User: The target is the addiction module toxin RelE from candidate phyla bacteria, possibly a single domain of it.

Target sequence: MMEFLYHDGIKNEIAATERRFRNIQQAISAFERLCEVQFNPMLPKQVIAPAKLHRVTQNDIWTMWKVELVVSNSGLRPNQYPRVWFAVKGSVLVFLCFSTHMDNYNTKECTDVALSRVTDFF

Starting nanobody: QVQLQESGGGLVQAGGSLRLSCTTSGFTSSGFGLSWFRQAPGEEREFVGKIYTVVDRARYADSVKGRFTISRDNAKNTFYLQMNSLKTEDTAVYYCAAEGGRSSYYYWGQGTQVTVSS

This is the structural model for those sequences.
Amino acid sequence: MMEFLYHDGIKNEIAATERRFRNIQQAISAFERLCEVQFNPMLPKQVIAPAKLHRVTQNDIWTMWKVELVVSNSGLRPNQYPRVWFAVKGSVLVFLCFSTHMDNYNTKECTDVALSRVTDFF
Amino acid sequence: QVQLQESGGGLVQAGGSLRLSCTTSGFTSSGFGLSWFRQAPGEEREFVGKIYTVVDRARYADSVKGRFTISRDNAKNTFYLQMNSLKTEDTAVYYCAAEGGRSSYYYWGQGTQVTVSS
């Protein structure tokens, strides 16, 4: 069973996006269910499309990933779907940064932000 | 219904120690962060420290680092704030607060008074 934690910063980023677009929480919940399978430390299976999932970095403790979060019926076009940074250590997955087209997909800044935020957990 | 209840407050001499407890119930999800806050009369509520239940990592305000420690007893659903080397400026009502999942909403206890006399 995986444990999902959210950094306070990503909660604010998600909330800001929810003011404009629908189904963000439902998409995150669906993604958590995929993570229960993909990152299961006992019996992992690939269920997240490889083109949408990118390893950002890793060390002896955790691996950091970035994913394109599909949000159907949201008011977002597919090229506008959010990008989500998270880190995995064993059965613990921490969500770290959430970036959208409204943020100009600040990918470099979000990677640096996620690297700073992960130290609150690991 | 999520509920938090603080206990263990009281009167203590400066330089002394006190341990506060926060008993939790009604949580339906795991992975909660639990925070301690304090509020002195006429002041804004101040962050003291936070722990995440599943990673055993605690963070503290600079004003209490090295003096205060947060811990948990999973069997009792209880979190502790161990306060050492107490100062008169630590006098306040102490609150535990919890948040879960993706919410920024805090569930709050009713508070416990800590009074540090010189």
């Amino acid at each position: 069973m995986m444990e999902f934690l959210y950094h306070d910063g990503i909660k604010n980023e998600i909330a800001a996006t929810e003011r404009r677009f629908r189904n963000i929480q439902q998409a995150i919940s669906a993604f958590e269910r995929l993570c229960e399978v993909q990152f299961n430390p006992m019996l992992p299976k690939q269920v997240i499309a490889p083109a949408k999932l990118h390893r950002v970095t890793q060390n002896d403790i955790w691996t950091m990933w970035k994913v394109e979060l599909v949000v159907s019926n949201s008011g977002l076009r597919p090229n506008q779907y959010p990008r989500v940074w998270f880190a995995v250590k064993g059965s613990v997955l921490v969500f770290l940064c959430f970036s959208t087209h409204m943020d100009n997909y600040n990918t470099k800044e979000c990677t640096d932000v996620a690297l700073s935020r992960v130290t609150d957990f690991f | 219904q999520v509920q938090l209840q603080e206990s263990g407050g009281g009167l203590v001499q400066a330089g002394g120690s006190l341990r506060l407890s926060c008993t939790t119930s009604g949580f339906t999800s795991s992975g909660f962060g639990l925070s301690w806050f304090r509020q002195a009369p006429g002041e804004e509520r101040e962050f003291v420290g936070k722990i995440y239940t599943v990673v055993d990592r605690a963070r503290y305000a600079d004003s209490v680092k090295g003096r205060f420690t947060i811990s948990r007893d999973n069997a009792k659903n209880t979190f502790y704030l161990q306060m050492n080397s107490l100062k008169t400026e630590d006098t306040a009502v102490y609150y535990c607060a919890a948040e879960g999942g993706r919410s920024s909403y805090y569930y709050w206890g009713q508070g416990t008074q800590v009074t540090v006399s010189s």

Where is the binding site?

Expert: It spans target strands carrying Glu3 to Tyr6 and Val92, helical residues including Asp8, Lys11 and Gln25, and the tail from Thr119 to Phe122. Numbering is sequential along each chain, with no antibody scheme. All structures and binding effects here are computed predictions, not experimental results.

User: The binder's Tyr106, in CDR3, only grazes target Asp8. What does Y106H do?

Expert: It is predicted to be neutral, so the start remains the incumbent, the best design so far. His106 finds no steady partner, and binder Arg57 loses a hydrogen bond to the target's Phe122 backbone.

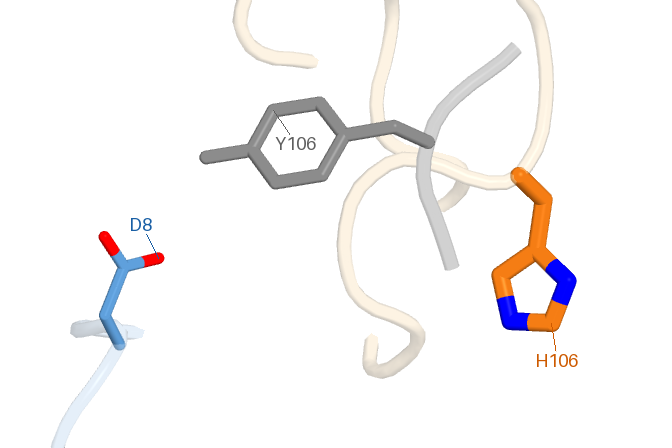
Y106H beside Asp8, with the old side chain gray, the new one orange and target residues blue. These views use one predicted model apiece and draw its polar contacts as dashes; the text follows the consensus of the predictions, so the two can differ.

User: What about S104Q? This CDR3 serine brushes target Lys11 and Asn12.

Expert: Predicted binding is about the same, and the incumbent stays. Gln104 rests against Lys11 and hydrogen-bonds to Asn12, but these added contacts bring no evident gain.

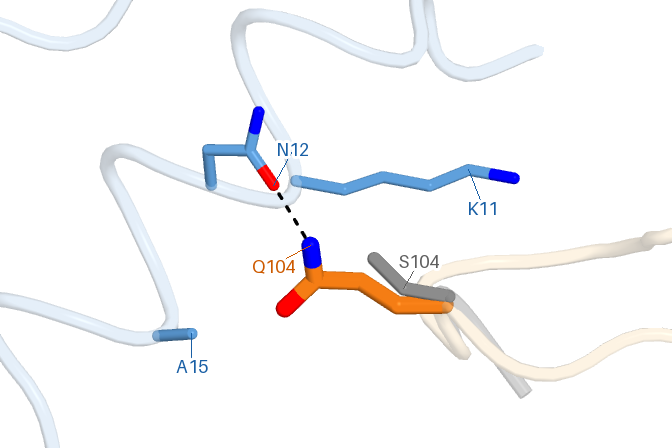
S104Q with target Lys11, Asn12 and Ala15.

User: The next candidate pairs G31W with R102V. Gly31, in CDR1, skims target Glu3, Phe4 and Leu5. Arg102, in CDR3, hydrogen-bonds to target Tyr6, Gln25 and Ser29, lies against Ile28 and forms a salt bridge with Glu32.

Expert: This is expected to be a far weaker binder, with no reliable bound pose. Valine cannot reproduce arginine's polar network, and tryptophan may crowd the target strand, but their effects cannot be separated.

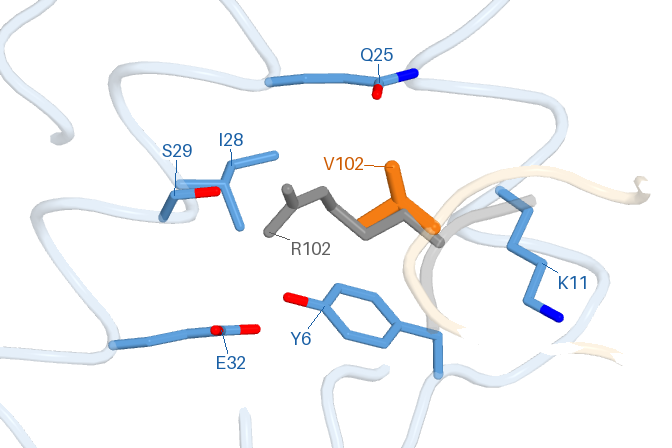
R102V with target Tyr6, Gln25, Ser29 and Glu32.

User: And G31I alone, beside that same strand?

Expert: It is predicted to weaken binding, and the nanobody's placement becomes uncertain. A branched hydrophobic side chain probably fits poorly in the space around glycine.

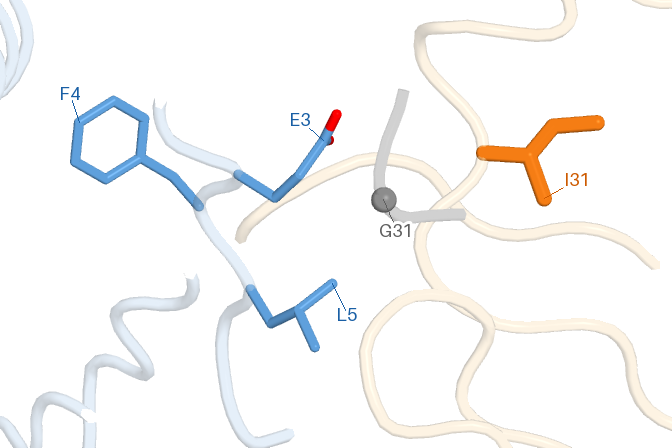
G31I laid onto the earlier pose, near target Glu3, Phe4 and Leu5.

User: Tyr52, in CDR2, sits against target Leu5 and Phe121. How does Y52M fare?

Expert: Predicted binding is much weaker, without a trustworthy pose. Methionine is hydrophobic too, so this patch may need the shape of a broad, rigid ring.

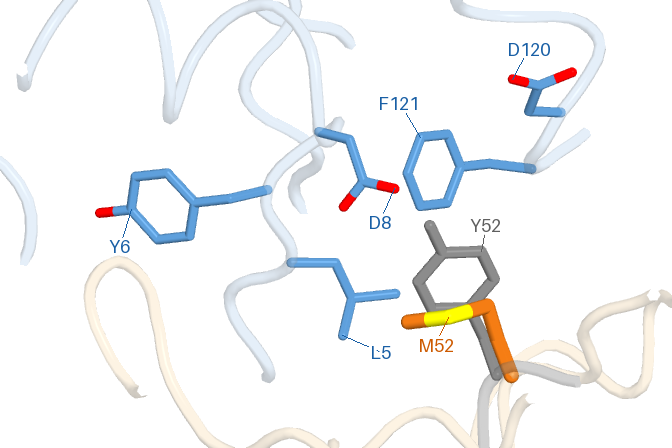
Y52M with target Leu5, Asp120 and Phe121.

User: What if Y52T puts threonine against those residues?

Expert: That is predicted to diminish binding sharply, again leaving the pose unresolved. Threonine keeps a hydroxyl but is probably too short to cover the patch.

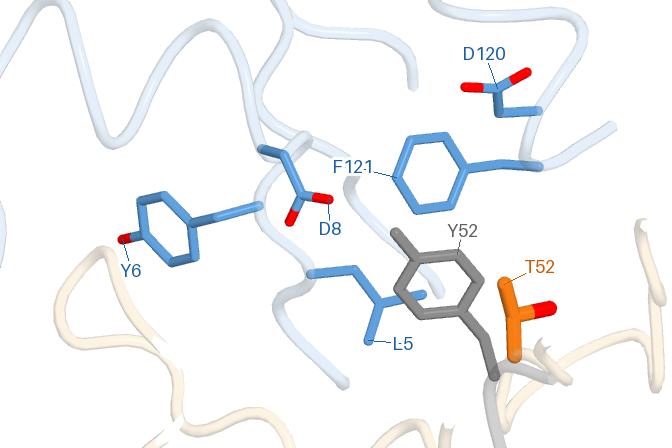
Y52T laid onto the earlier pose, near target Leu5 and Phe121.

User: How about Y52R with R102P, replacing both that ring and the arginine that reaches target Glu32?

Expert: The candidate is expected to be a much weaker binder and cannot be placed reliably. A charge may suit the hydrophobic patch badly, while proline lacks arginine's hydrogen-bond donors and could distort CDR3. Either or both could be responsible.

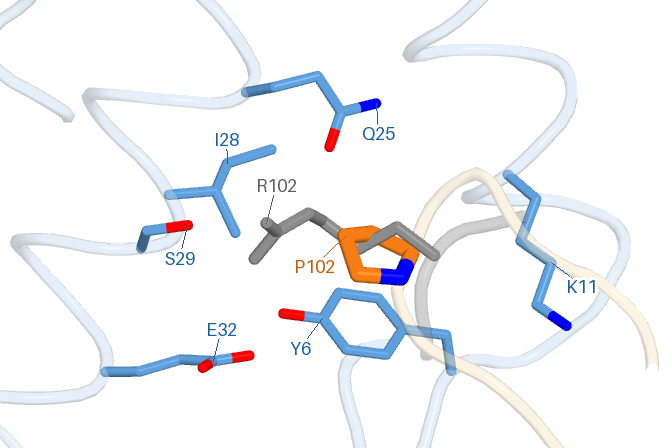
R102P with target Tyr6, Gln25, Ile28 and Glu32.

User: Ser30, in CDR1, hydrogen-bonds to target Glu3. What does S30Y do?

Expert: The change is predicted to be neutral, so the start is still the incumbent. Tyr30 leans on Glu3 while the binder's Gly31 backbone supplies a hydrogen bond to it, perhaps an even trade.

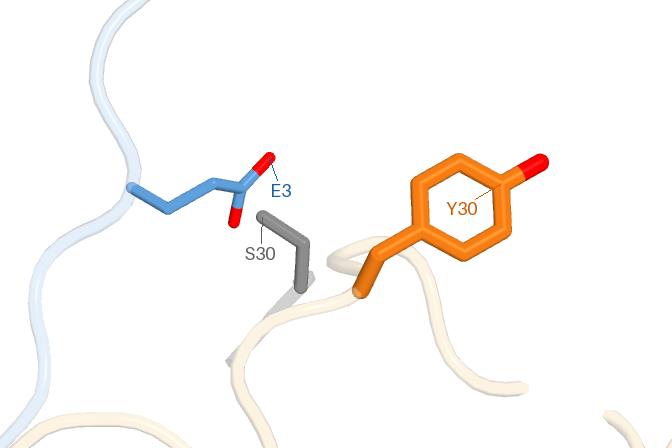
S30Y beside target Glu3.

User: And G31S, at the glycine that skims target Glu3, Phe4 and Leu5?

Expert: It is predicted to strengthen binding, and this candidate becomes the incumbent. Ser31 hydrogen-bonds to Glu3, suggesting that a small polar group fits where isoleucine does not. The gain comes although binder Val55 loses contact with target Leu5, and binder Arg102 its hydrogen bond to target Tyr6.

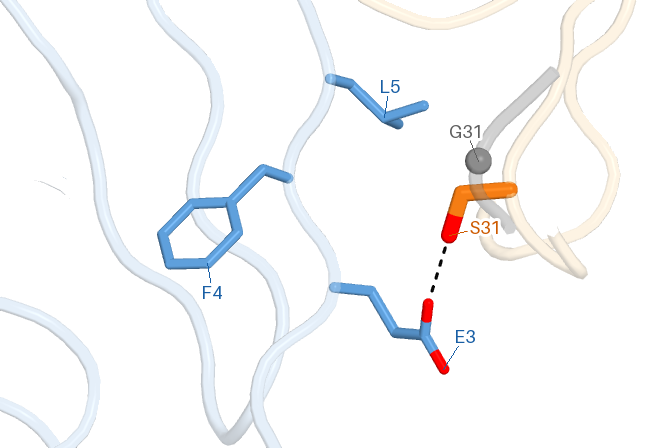
G31S with target Glu3, Phe4 and Leu5.

User: What about R59N with S104W? Arg59, in CDR2, now forms salt bridges with target Asp8 and Asp120, while Ser104 lightly touches target Lys11 and Asn12.

Expert: Together they are predicted to be deleterious, and neither is kept. Asn59 touches Asp120 and hydrogen-bonds to its backbone, Trp104 lies against target Tyr6, Lys11 and Gln25, and binder Val55 regains target Leu5. Losing the positive charge may outweigh the added packing, though neither change is isolated.

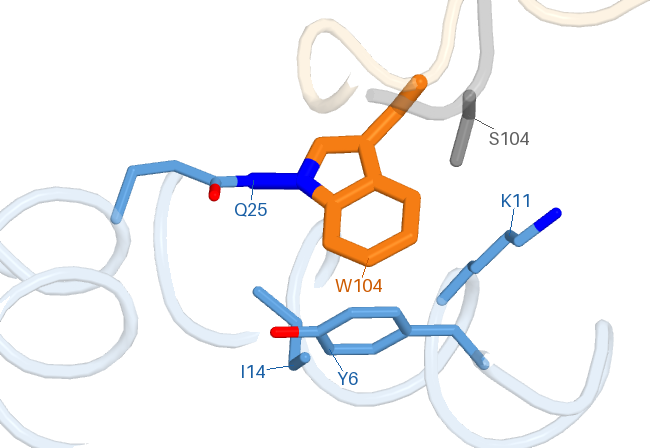
S104W with the old binder laid onto the new pose, near target Tyr6, Lys11, Ile14 and Gln25.

User: Glu99, in CDR3, pairs with target Lys11 but sits near the like-charged Asp8. Does E99D matter?

Expert: Predicted binding is essentially unchanged, so glutamate stays. The shorter aspartate keeps both the salt bridge and the unfavorable neighbor, which probably explains the tie.

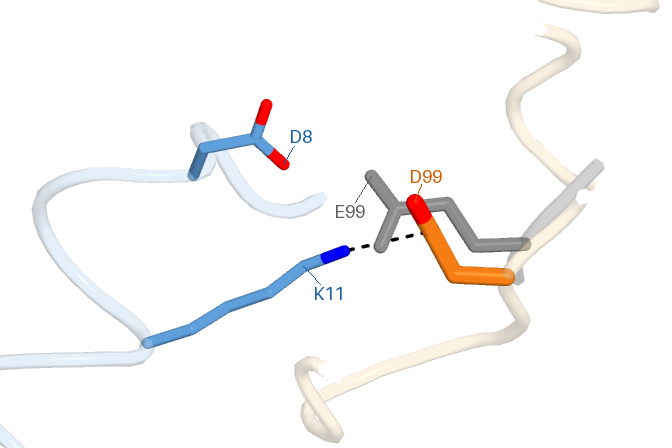
E99D with target Asp8 and Lys11.

User: What does S31L do, replacing the serine that hydrogen-bonds to target Glu3?

Expert: It is predicted to weaken binding greatly, with no dependable pose. Leucine's side chain cannot make that bond and, like isoleucine, is probably too bulky here.

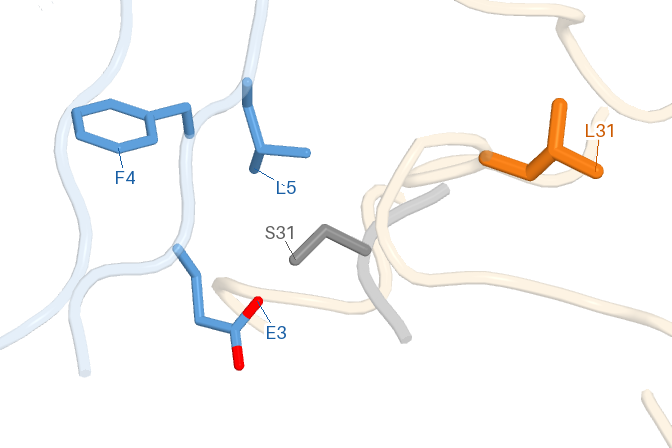
S31L laid onto the earlier pose, near target Glu3, Phe4 and Leu5.

User: Arg57, in CDR2, hydrogen-bonds to the target backbone at Thr119 and Phe122 and lies along Asp120, Phe121 and Phe122. What about R57N?

Expert: It is predicted to boost binding and joins G31S in the incumbent. Asn57 only grazes the two phenylalanines, so the contacts do not explain the gain.

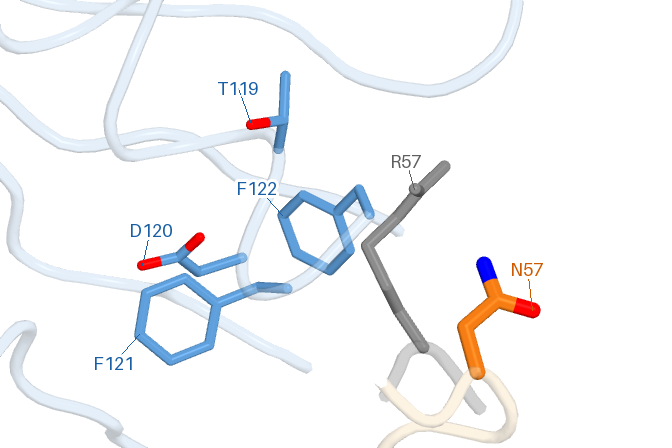
R57N with target Thr119, Asp120, Phe121 and Phe122.

User: And R59Y? Here the binder's Arg59 rests against target Asp120 and forms a salt bridge with it.

Expert: Predicted binding is weaker, so arginine stays. Tyr59 still touches Asp120 but offers no positive charge, the likely cost. New contacts elsewhere, including a hydrogen bond from the binder's Gly101 backbone to target Lys11, apparently do not compensate.

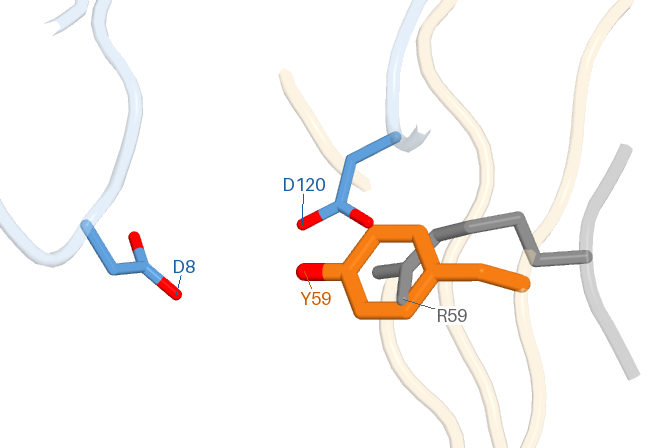
R59Y with target Asp8 and Asp120.

User: Val55, in CDR2, now contacts target Phe121. How does V55I fare?

Expert: This candidate is expected to be a stronger binder and becomes the incumbent. Ile55 reaches target Leu5, Val92, Phe121 and Phe122, so its extra carbon probably fills the hydrophobic patch more completely. Binder Arg102 and Tyr106 also settle against target Ser29 and Asp8, respectively.

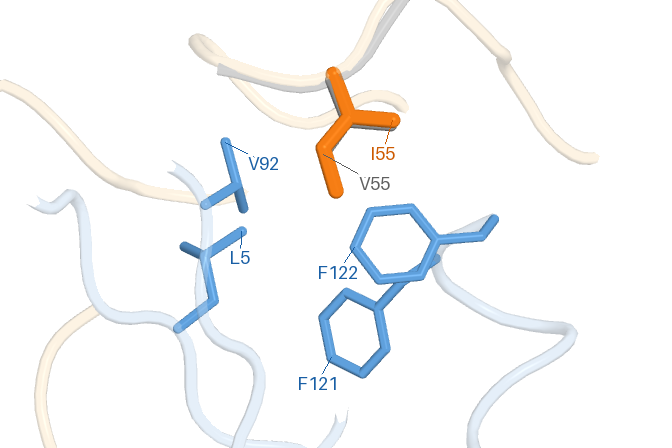
V55I with target Leu5, Val92, Phe121 and Phe122.

User: What about F32Y with R59K? Phe32, in CDR1, brushes target Leu5. Arg59 now touches target Thr119 and Asp120, with a hydrogen bond to the former's backbone and a salt bridge to the latter.

Expert: The pair is predicted to be beneficial, and both enter the incumbent. Tyr32 still only brushes Leu5. Lys59 keeps the backbone bond, the contact with Asp120 and a positive charge, but not the salt bridge. These contacts leave the gain unexplained, and neither change can take the credit alone.

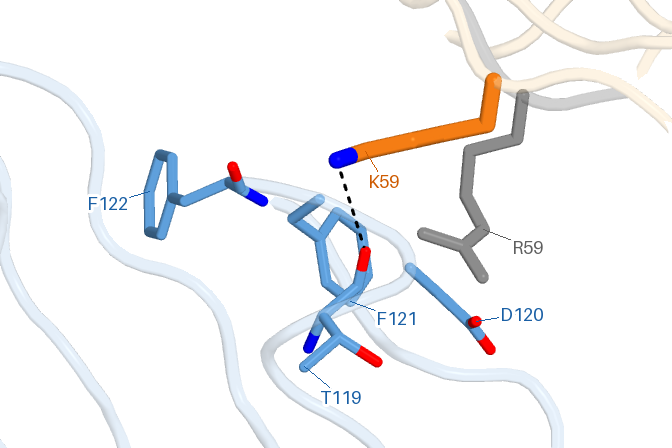
R59K with target Thr119, Asp120, Phe121 and Phe122.

User: Ser103, in CDR3, hydrogen-bonds through its backbone to target Lys11. What does S103T do?

Expert: It is predicted to diminish binding and is dropped. Thr103 keeps that bond, while binder Ser30 gains one to target Glu3 and binder Ile55 loses contact with target Val92. The added methyl group may shift how the nanobody sits.

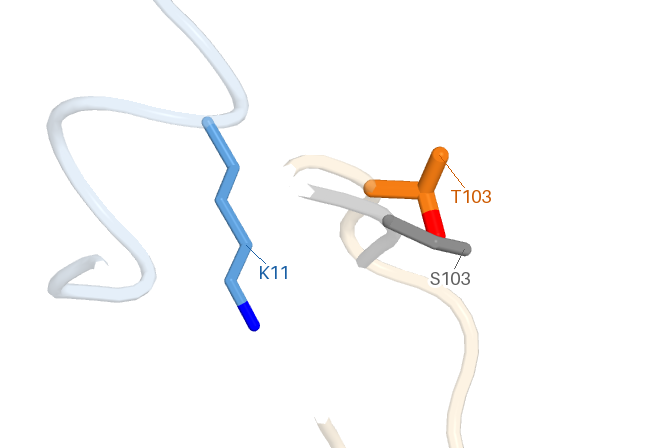
S103T beside target Lys11.

User: Which design is best overall?

Expert: The one carrying G31S, F32Y, V55I, R57N and R59K. Its predicted binding is far stronger than the start's, and its interface is confidently modelled.

Final sequence: QVQLQESGGGLVQAGGSLRLSCTTSGFTSSSYGLSWFRQAPGEEREFVGKIYTVIDNAKYADSVKGRFTISRDNAKNTFYLQMNSLKTEDTAVYYCAAEGGRSSYYYWGQGTQVTVSS

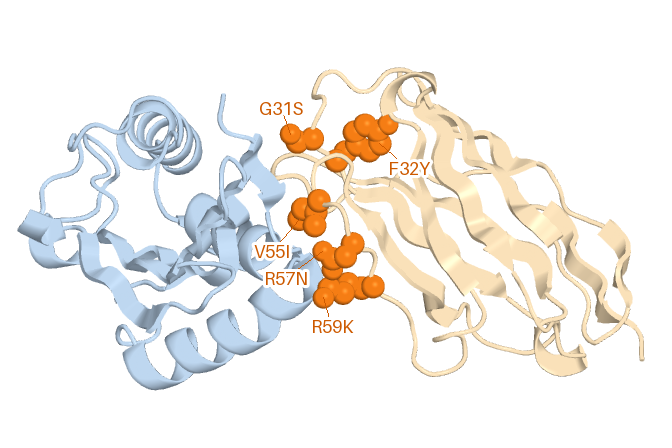
The final complex, with the target pale blue, the binder pale orange and side chains that differ from the start as orange spheres.

User: What does this target want from a binder?

Expert: The predictions favor a hydrophobic CDR2 face over target Leu5, Val92, Phe121 and Phe122, built from the binder's aromatic Tyr52 and aliphatic Val54 and Ile55. They also favor a small hydrogen-bonding residue at binder position 31 facing target Glu3, asparagine over arginine at 57, and probably a positive charge at 59 near target Asp120.

In CDR3, the favored design keeps Arg102 reaching target Tyr6, Gln25, Ser29 and Glu32, although that arginine is only ever replaced alongside another change. Binder Glu99 and the Ser103 backbone hold target Lys11, while positions 30, 104 and 106 each tolerate a substitution.

The predictions argue against bulky hydrophobic side chains at binder position 31, losing the ring at 52, uncharged residues at 59 and threonine at 103.